Student: The target is the replication terminator protein from Eubacterium: MKLNEIGNGGLQEVYDLAEKKIIENAKDPNTEYKANRKITVELKFKMDENREVINLEYSVKPTLAPVKSNSTNLHLYKDTEGEYNMKEIGNHIPGQEKMKIDNVVSMEREAK

The starting design is a 76-residue minibinder: MSRRERARAALEEAMEEIMAFIRFIAARLVAPFTLTVSMDNGSSVTFEIEPGGIPAEELERMDRQLEELIDAYLAS

Where do they meet?

Tutor: Every structure and binding outcome here comes from computation rather than experiment. The binder's first strand pairs, backbone to backbone, with target Ile39, Val41, Leu43 and Phe45. Its first helix covers hydrophobic target side chains, including Leu3, Tyr15, Phe45 and Met47.

Student: Do the binder mutations I18W and F21L improve, impair or maintain binding?

Tutor: They are predicted to impair it severely. In the first helix, binder Ile18 rests against target Leu43 and Phe45, and binder Phe21 against target Leu3. The variant has no reliable placement. Tryptophan may be too bulky, but neither mutation is isolated.

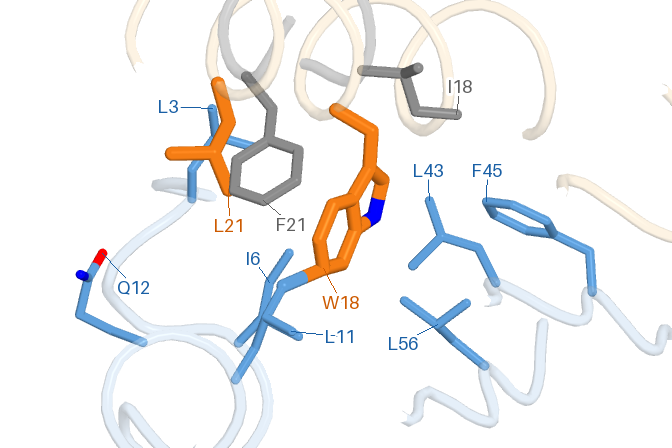
I18W and F21L near target Leu3, Leu43 and Phe45, with old side chains gray, new ones orange and target residues blue. Dashes in these pictures mark polar contacts in a single prediction; the discussion ignores those that don't recur across predictions.

Student: Is binding diminished with T34V and S38K?

Tutor: No, predicted binding is about equal, so the starting design stays. Both strand positions keep their backbone hydrogen bonds, which need no particular side chain. Added contacts with target Thr40 and Lys44 bring no evident benefit.

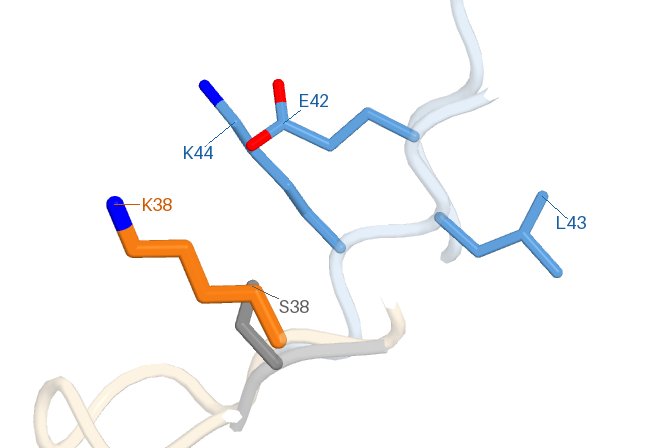
S38K beside target Glu42, Leu43 and Lys44.

Student: Which word fits binding with F21L and R28W: stronger or weaker?

Tutor: Weaker, by prediction. Binder Leu21 still meets target Leu3, while binder Trp28 finds no stable partner where arginine grazed target Glu19. Losing either the aromatic ring or the positive charge could matter.

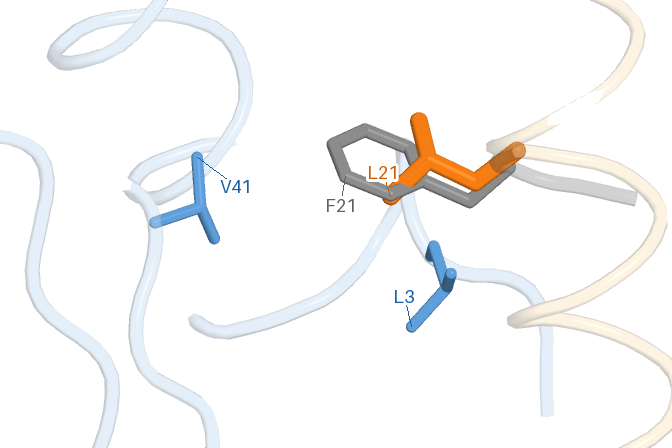
F21L with target Leu3 and Val41.

Student: Is the A7G, A31K variant a weaker or stronger partner?

Tutor: Far weaker, the model suggests, with no dependable bound arrangement. Binder Ala7 lies against target Met47, and binder Ala31, in a loop, skirts target Ile22, Arg37 and Lys38. Glycine may loosen the helix, or lysine may be repelled by those positive neighbors.

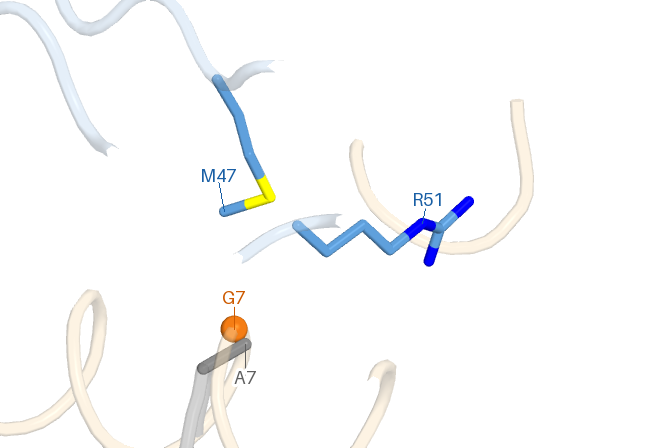
A7G near target Met47 and Arg51.

Student: How do I25V and F33L affect affinity?

Tutor: Predicted affinity increases, making this the best design so far. Binder Val25 keeps the helix's contact with target Tyr15. On the strand, binder Leu33 gives up that tyrosine but holds target Ile39 and Val41, and binder Val30 now reaches target Ile22. Smaller side chains may let this end settle better. Both mutations carry forward.

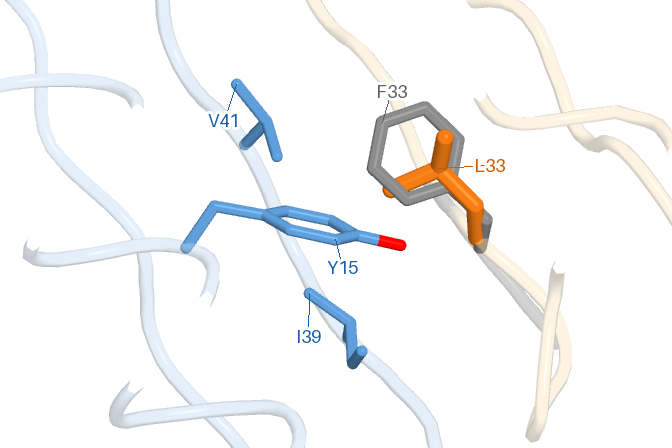
F33L among target Tyr15, Ile39 and Val41.

Student: Is binding lost with L35R and D40E?

Tutor: Yes, predicted binding declines sharply, leaving no trustworthy pose. Binder Leu35 covers target Val41 and Leu43, a greasy patch probably ill suited to a charge. Binder Asp40 hydrogen-bonds to the backbone of target Phe45 and Met47, so this variant alone cannot assign blame.

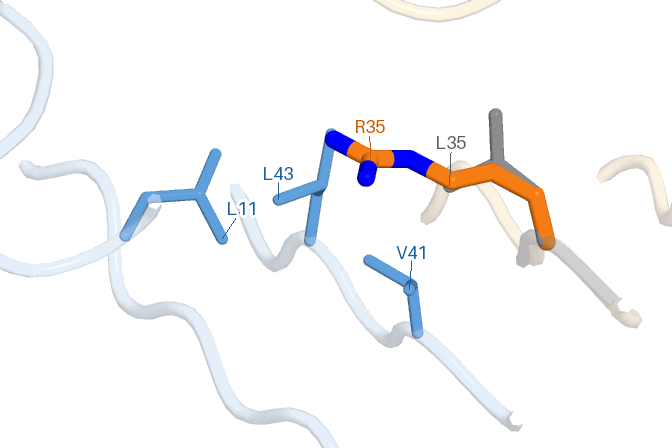
L35R, laid onto the earlier design's pose, near target Leu11, Val41 and Leu43.

Student: Would V30K with L35D improve, impair or maintain binding?

Tutor: Greatly impair it, by prediction, and again no convincing complex forms. Binder Val30, in the loop, touches target Glu19, Ile22 and Ile23, so both mutations put charges against nonpolar side chains. The shared loss of binder Leu35 suggests that position needs to stay hydrophobic.

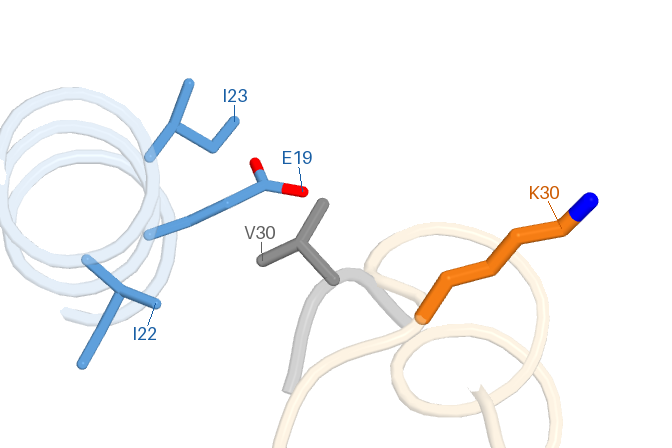
V30K facing target Glu19, Ile22 and Ile23.

Student: Is binding diminished in the L33V, S38R variant?

Tutor: No, it is computed to be about the same, and neither mutation is kept. Binder Val33 trades target Ile39 and Val41 for Tyr15. Binder Arg38 preserves the strand pairing and adds a salt bridge to target Glu42, without a net gain.

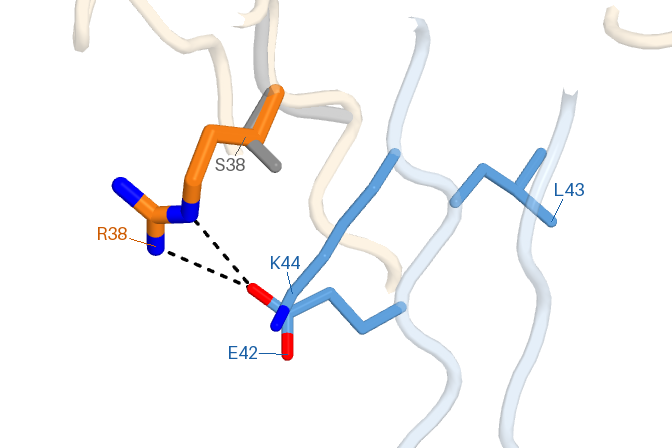
S38R alongside target Glu42, Leu43 and Lys44.

Student: Stronger or weaker with R3Q and R28M?

Tutor: Neither; modelled binding is about equal. Binder Gln3 leans on target Arg51, which the arginine only brushed, and binder Met28 is as marginal to target Glu19 as its predecessor. Both helix positions seem peripheral in this design.

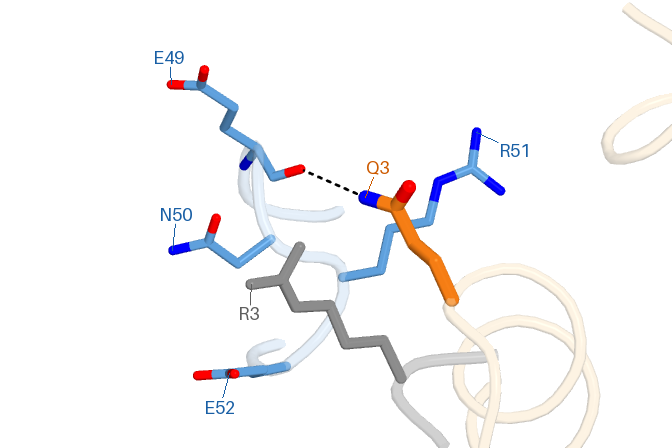
R3Q near target Asn50, Arg51 and Glu52.

Student: Do A7I and F24S make a weaker or stronger partner?

Tutor: Stronger, according to the prediction, and both join the best design so far. Binder Ile7 keeps alanine's contact with target Met47 and extends to Arg51. Binder position 24 leaves target Leu3 and, as serine, just grazes Gln12. Meanwhile binder Phe21 gains target Gln12, and binder Arg28 forms salt bridges with target Asp16 and Glu19. Added bulk at one end and less at the other may reseat the helix, though their shares are unknown.

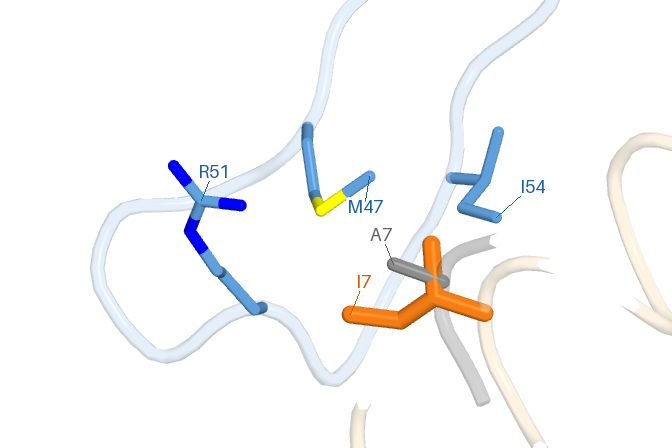
A7I with target Met47, Arg51 and Ile54.

Student: What is the effect of A14R and E17R on affinity?

Tutor: Nothing discernible is predicted. Binder Arg14 touches target Phe45 as alanine does. Binder position 17 keeps target Ile6 and swaps Leu3 for Asn4, including a hydrogen bond to its backbone. This stretch of helix apparently tolerates long, charged side chains.

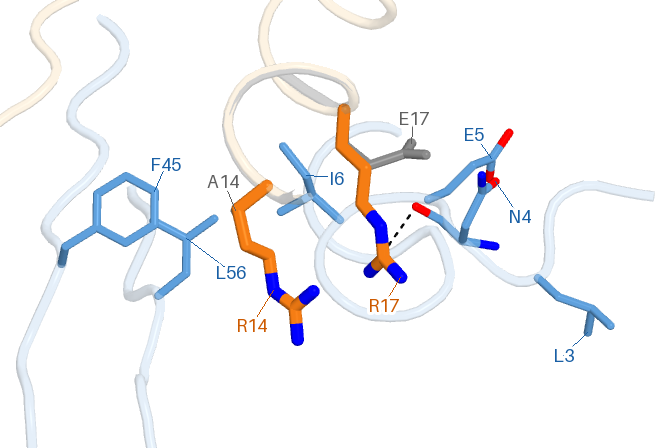
A14R and E17R near target Leu3, Asn4, Ile6 and Phe45.

Student: Is binding lost with F21K and Y73W?

Tutor: Yes, it declines in the model. Binder Phe21 nestles against target Leu11, Gln12 and Tyr15, whereas lysine touches target Leu3 and hydrogen-bonds to Gln12. In the second helix, binder Trp73 adds target Phe45 and Lys46 to Met47, but binder Ile7 loses that methionine. Either the missing ring or crowding by tryptophan could be responsible.

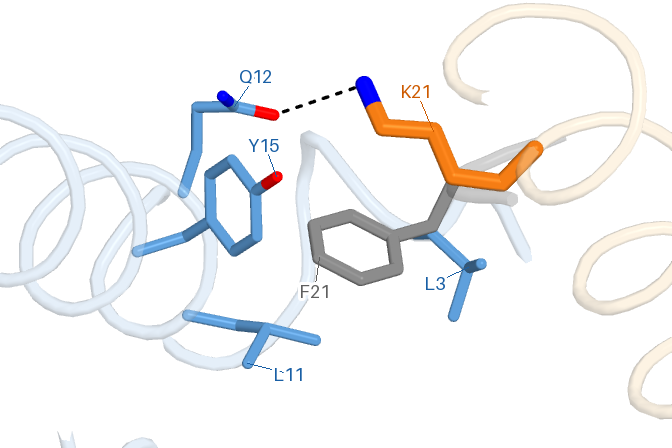
F21K among target Leu3, Leu11, Gln12 and Tyr15.

Student: Should E17H and D40E improve, impair or maintain binding?

Tutor: They are expected to maintain it. Binder His17 touches target Glu5 and Ile6 instead of Leu3 and Ile6, while binder Glu40 reproduces aspartate's contacts. That tolerance points to L35R as the likelier problem when paired with D40E.

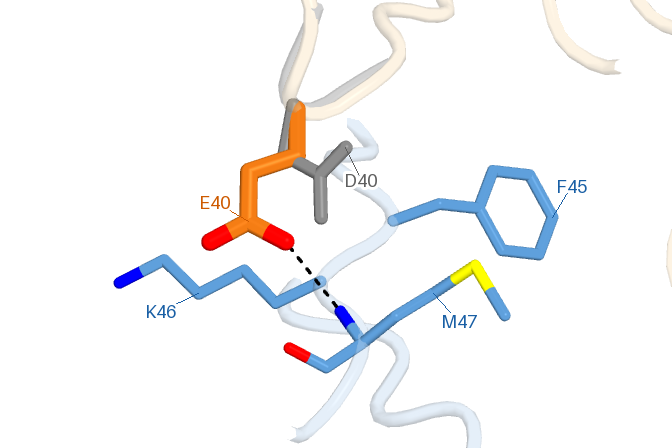
D40E beside target Phe45, Lys46 and Met47.

Student: Do L29M and L33F diminish binding?

Tutor: Yes, predicted binding is diminished. Binder Met29, like leucine, only skims the target from the loop. Binder Phe33 regains target Tyr15 but loses Ile39, and binder Val30 comes away from target Ile22 and Ile23. This roughly reverses the changes seen with F33L, suggesting that the ring displaces the loop.

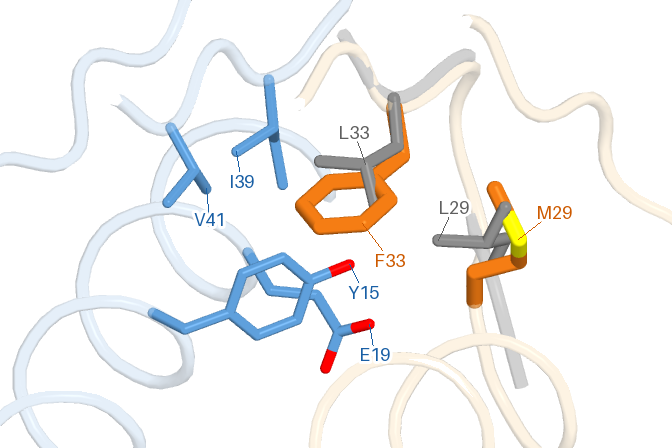
L29M and L33F near target Tyr15, Glu19, Ile39 and Val41.

Student: Is binding stronger or weaker with L33M and S38L?

Tutor: Neither; it is computed as about equal. Binder Met33 covers target Ile39 and Val41 as leucine does, consistent with a preference for nonaromatic hydrophobic side chains. Binder Leu38 retains serine's backbone bonds and its contact with target Lys44.

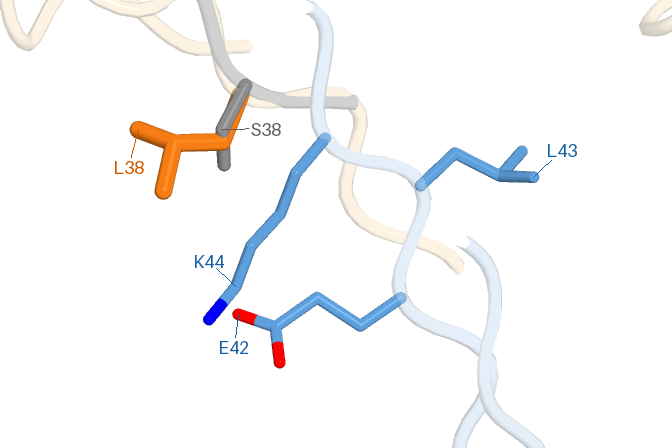
S38L next to target Glu42, Leu43 and Lys44.

Student: Is the E13P, E17D variant a weaker or stronger partner?

Tutor: Apparently neither, in the prediction. Binder Pro13 loses glutamate's hydrogen bond to the backbone of target Lys2, and binder Asp17 keeps target Ile6 but not Leu3. Proline also tends to disrupt helices, so the contacts do not readily explain this tolerance.

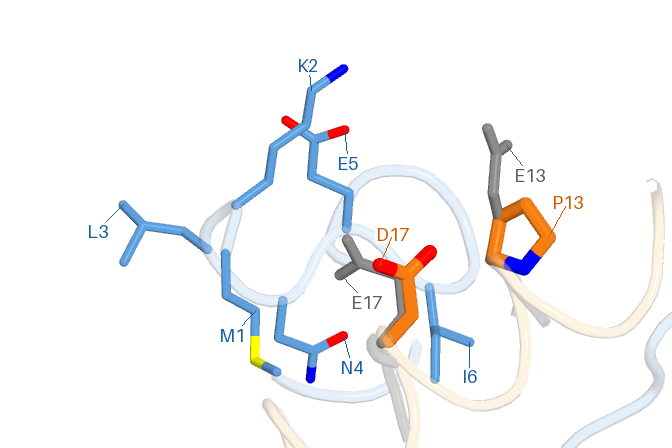
E13P and E17D along target Met1 through Ile6.

Student: Which design is best overall?

Tutor: The one carrying A7I, F24S, I25V and F33L. It has a confidently modelled interface and is predicted to bind far better than the start: MSRRERIRAALEEAMEEIMAFIRSVAARLVAPLTLTVSMDNGSSVTFEIEPGGIPAEELERMDRQLEELIDAYLAS

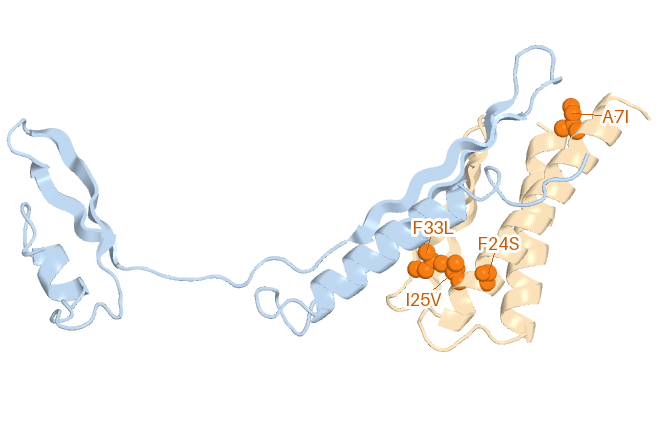
The final complex, with the target pale blue, the binder pale orange and side chains that differ from the start as orange spheres.

Student: What does this target want from a binder?

Tutor: The predictions favor backbone pairing from binder Pro32 to Asp40 along target Ile39 to Phe45, with hydrophobic side chains covering that strand. Binder Leu33, Leu35 and Val37 supply them from the strand, and Leu11 and Ile18 from the helix. Binder position 33 does well as leucine, methionine or valine, while position 38 accepts varied side chains.

Against the target's helix, they favor an aromatic residue at binder position 21, compact Ser24 and Val25, hydrophobic Val30, and Arg28 near target Asp16 and Glu19. At the other end, they favor binder Ile7 against target Met47.

They argue against charges at binder positions 30 and 35, lysine at 31, glycine at 7, tryptophan at 18, phenylalanine at 33 and replacing Phe21, although each warning is inferred from paired mutations.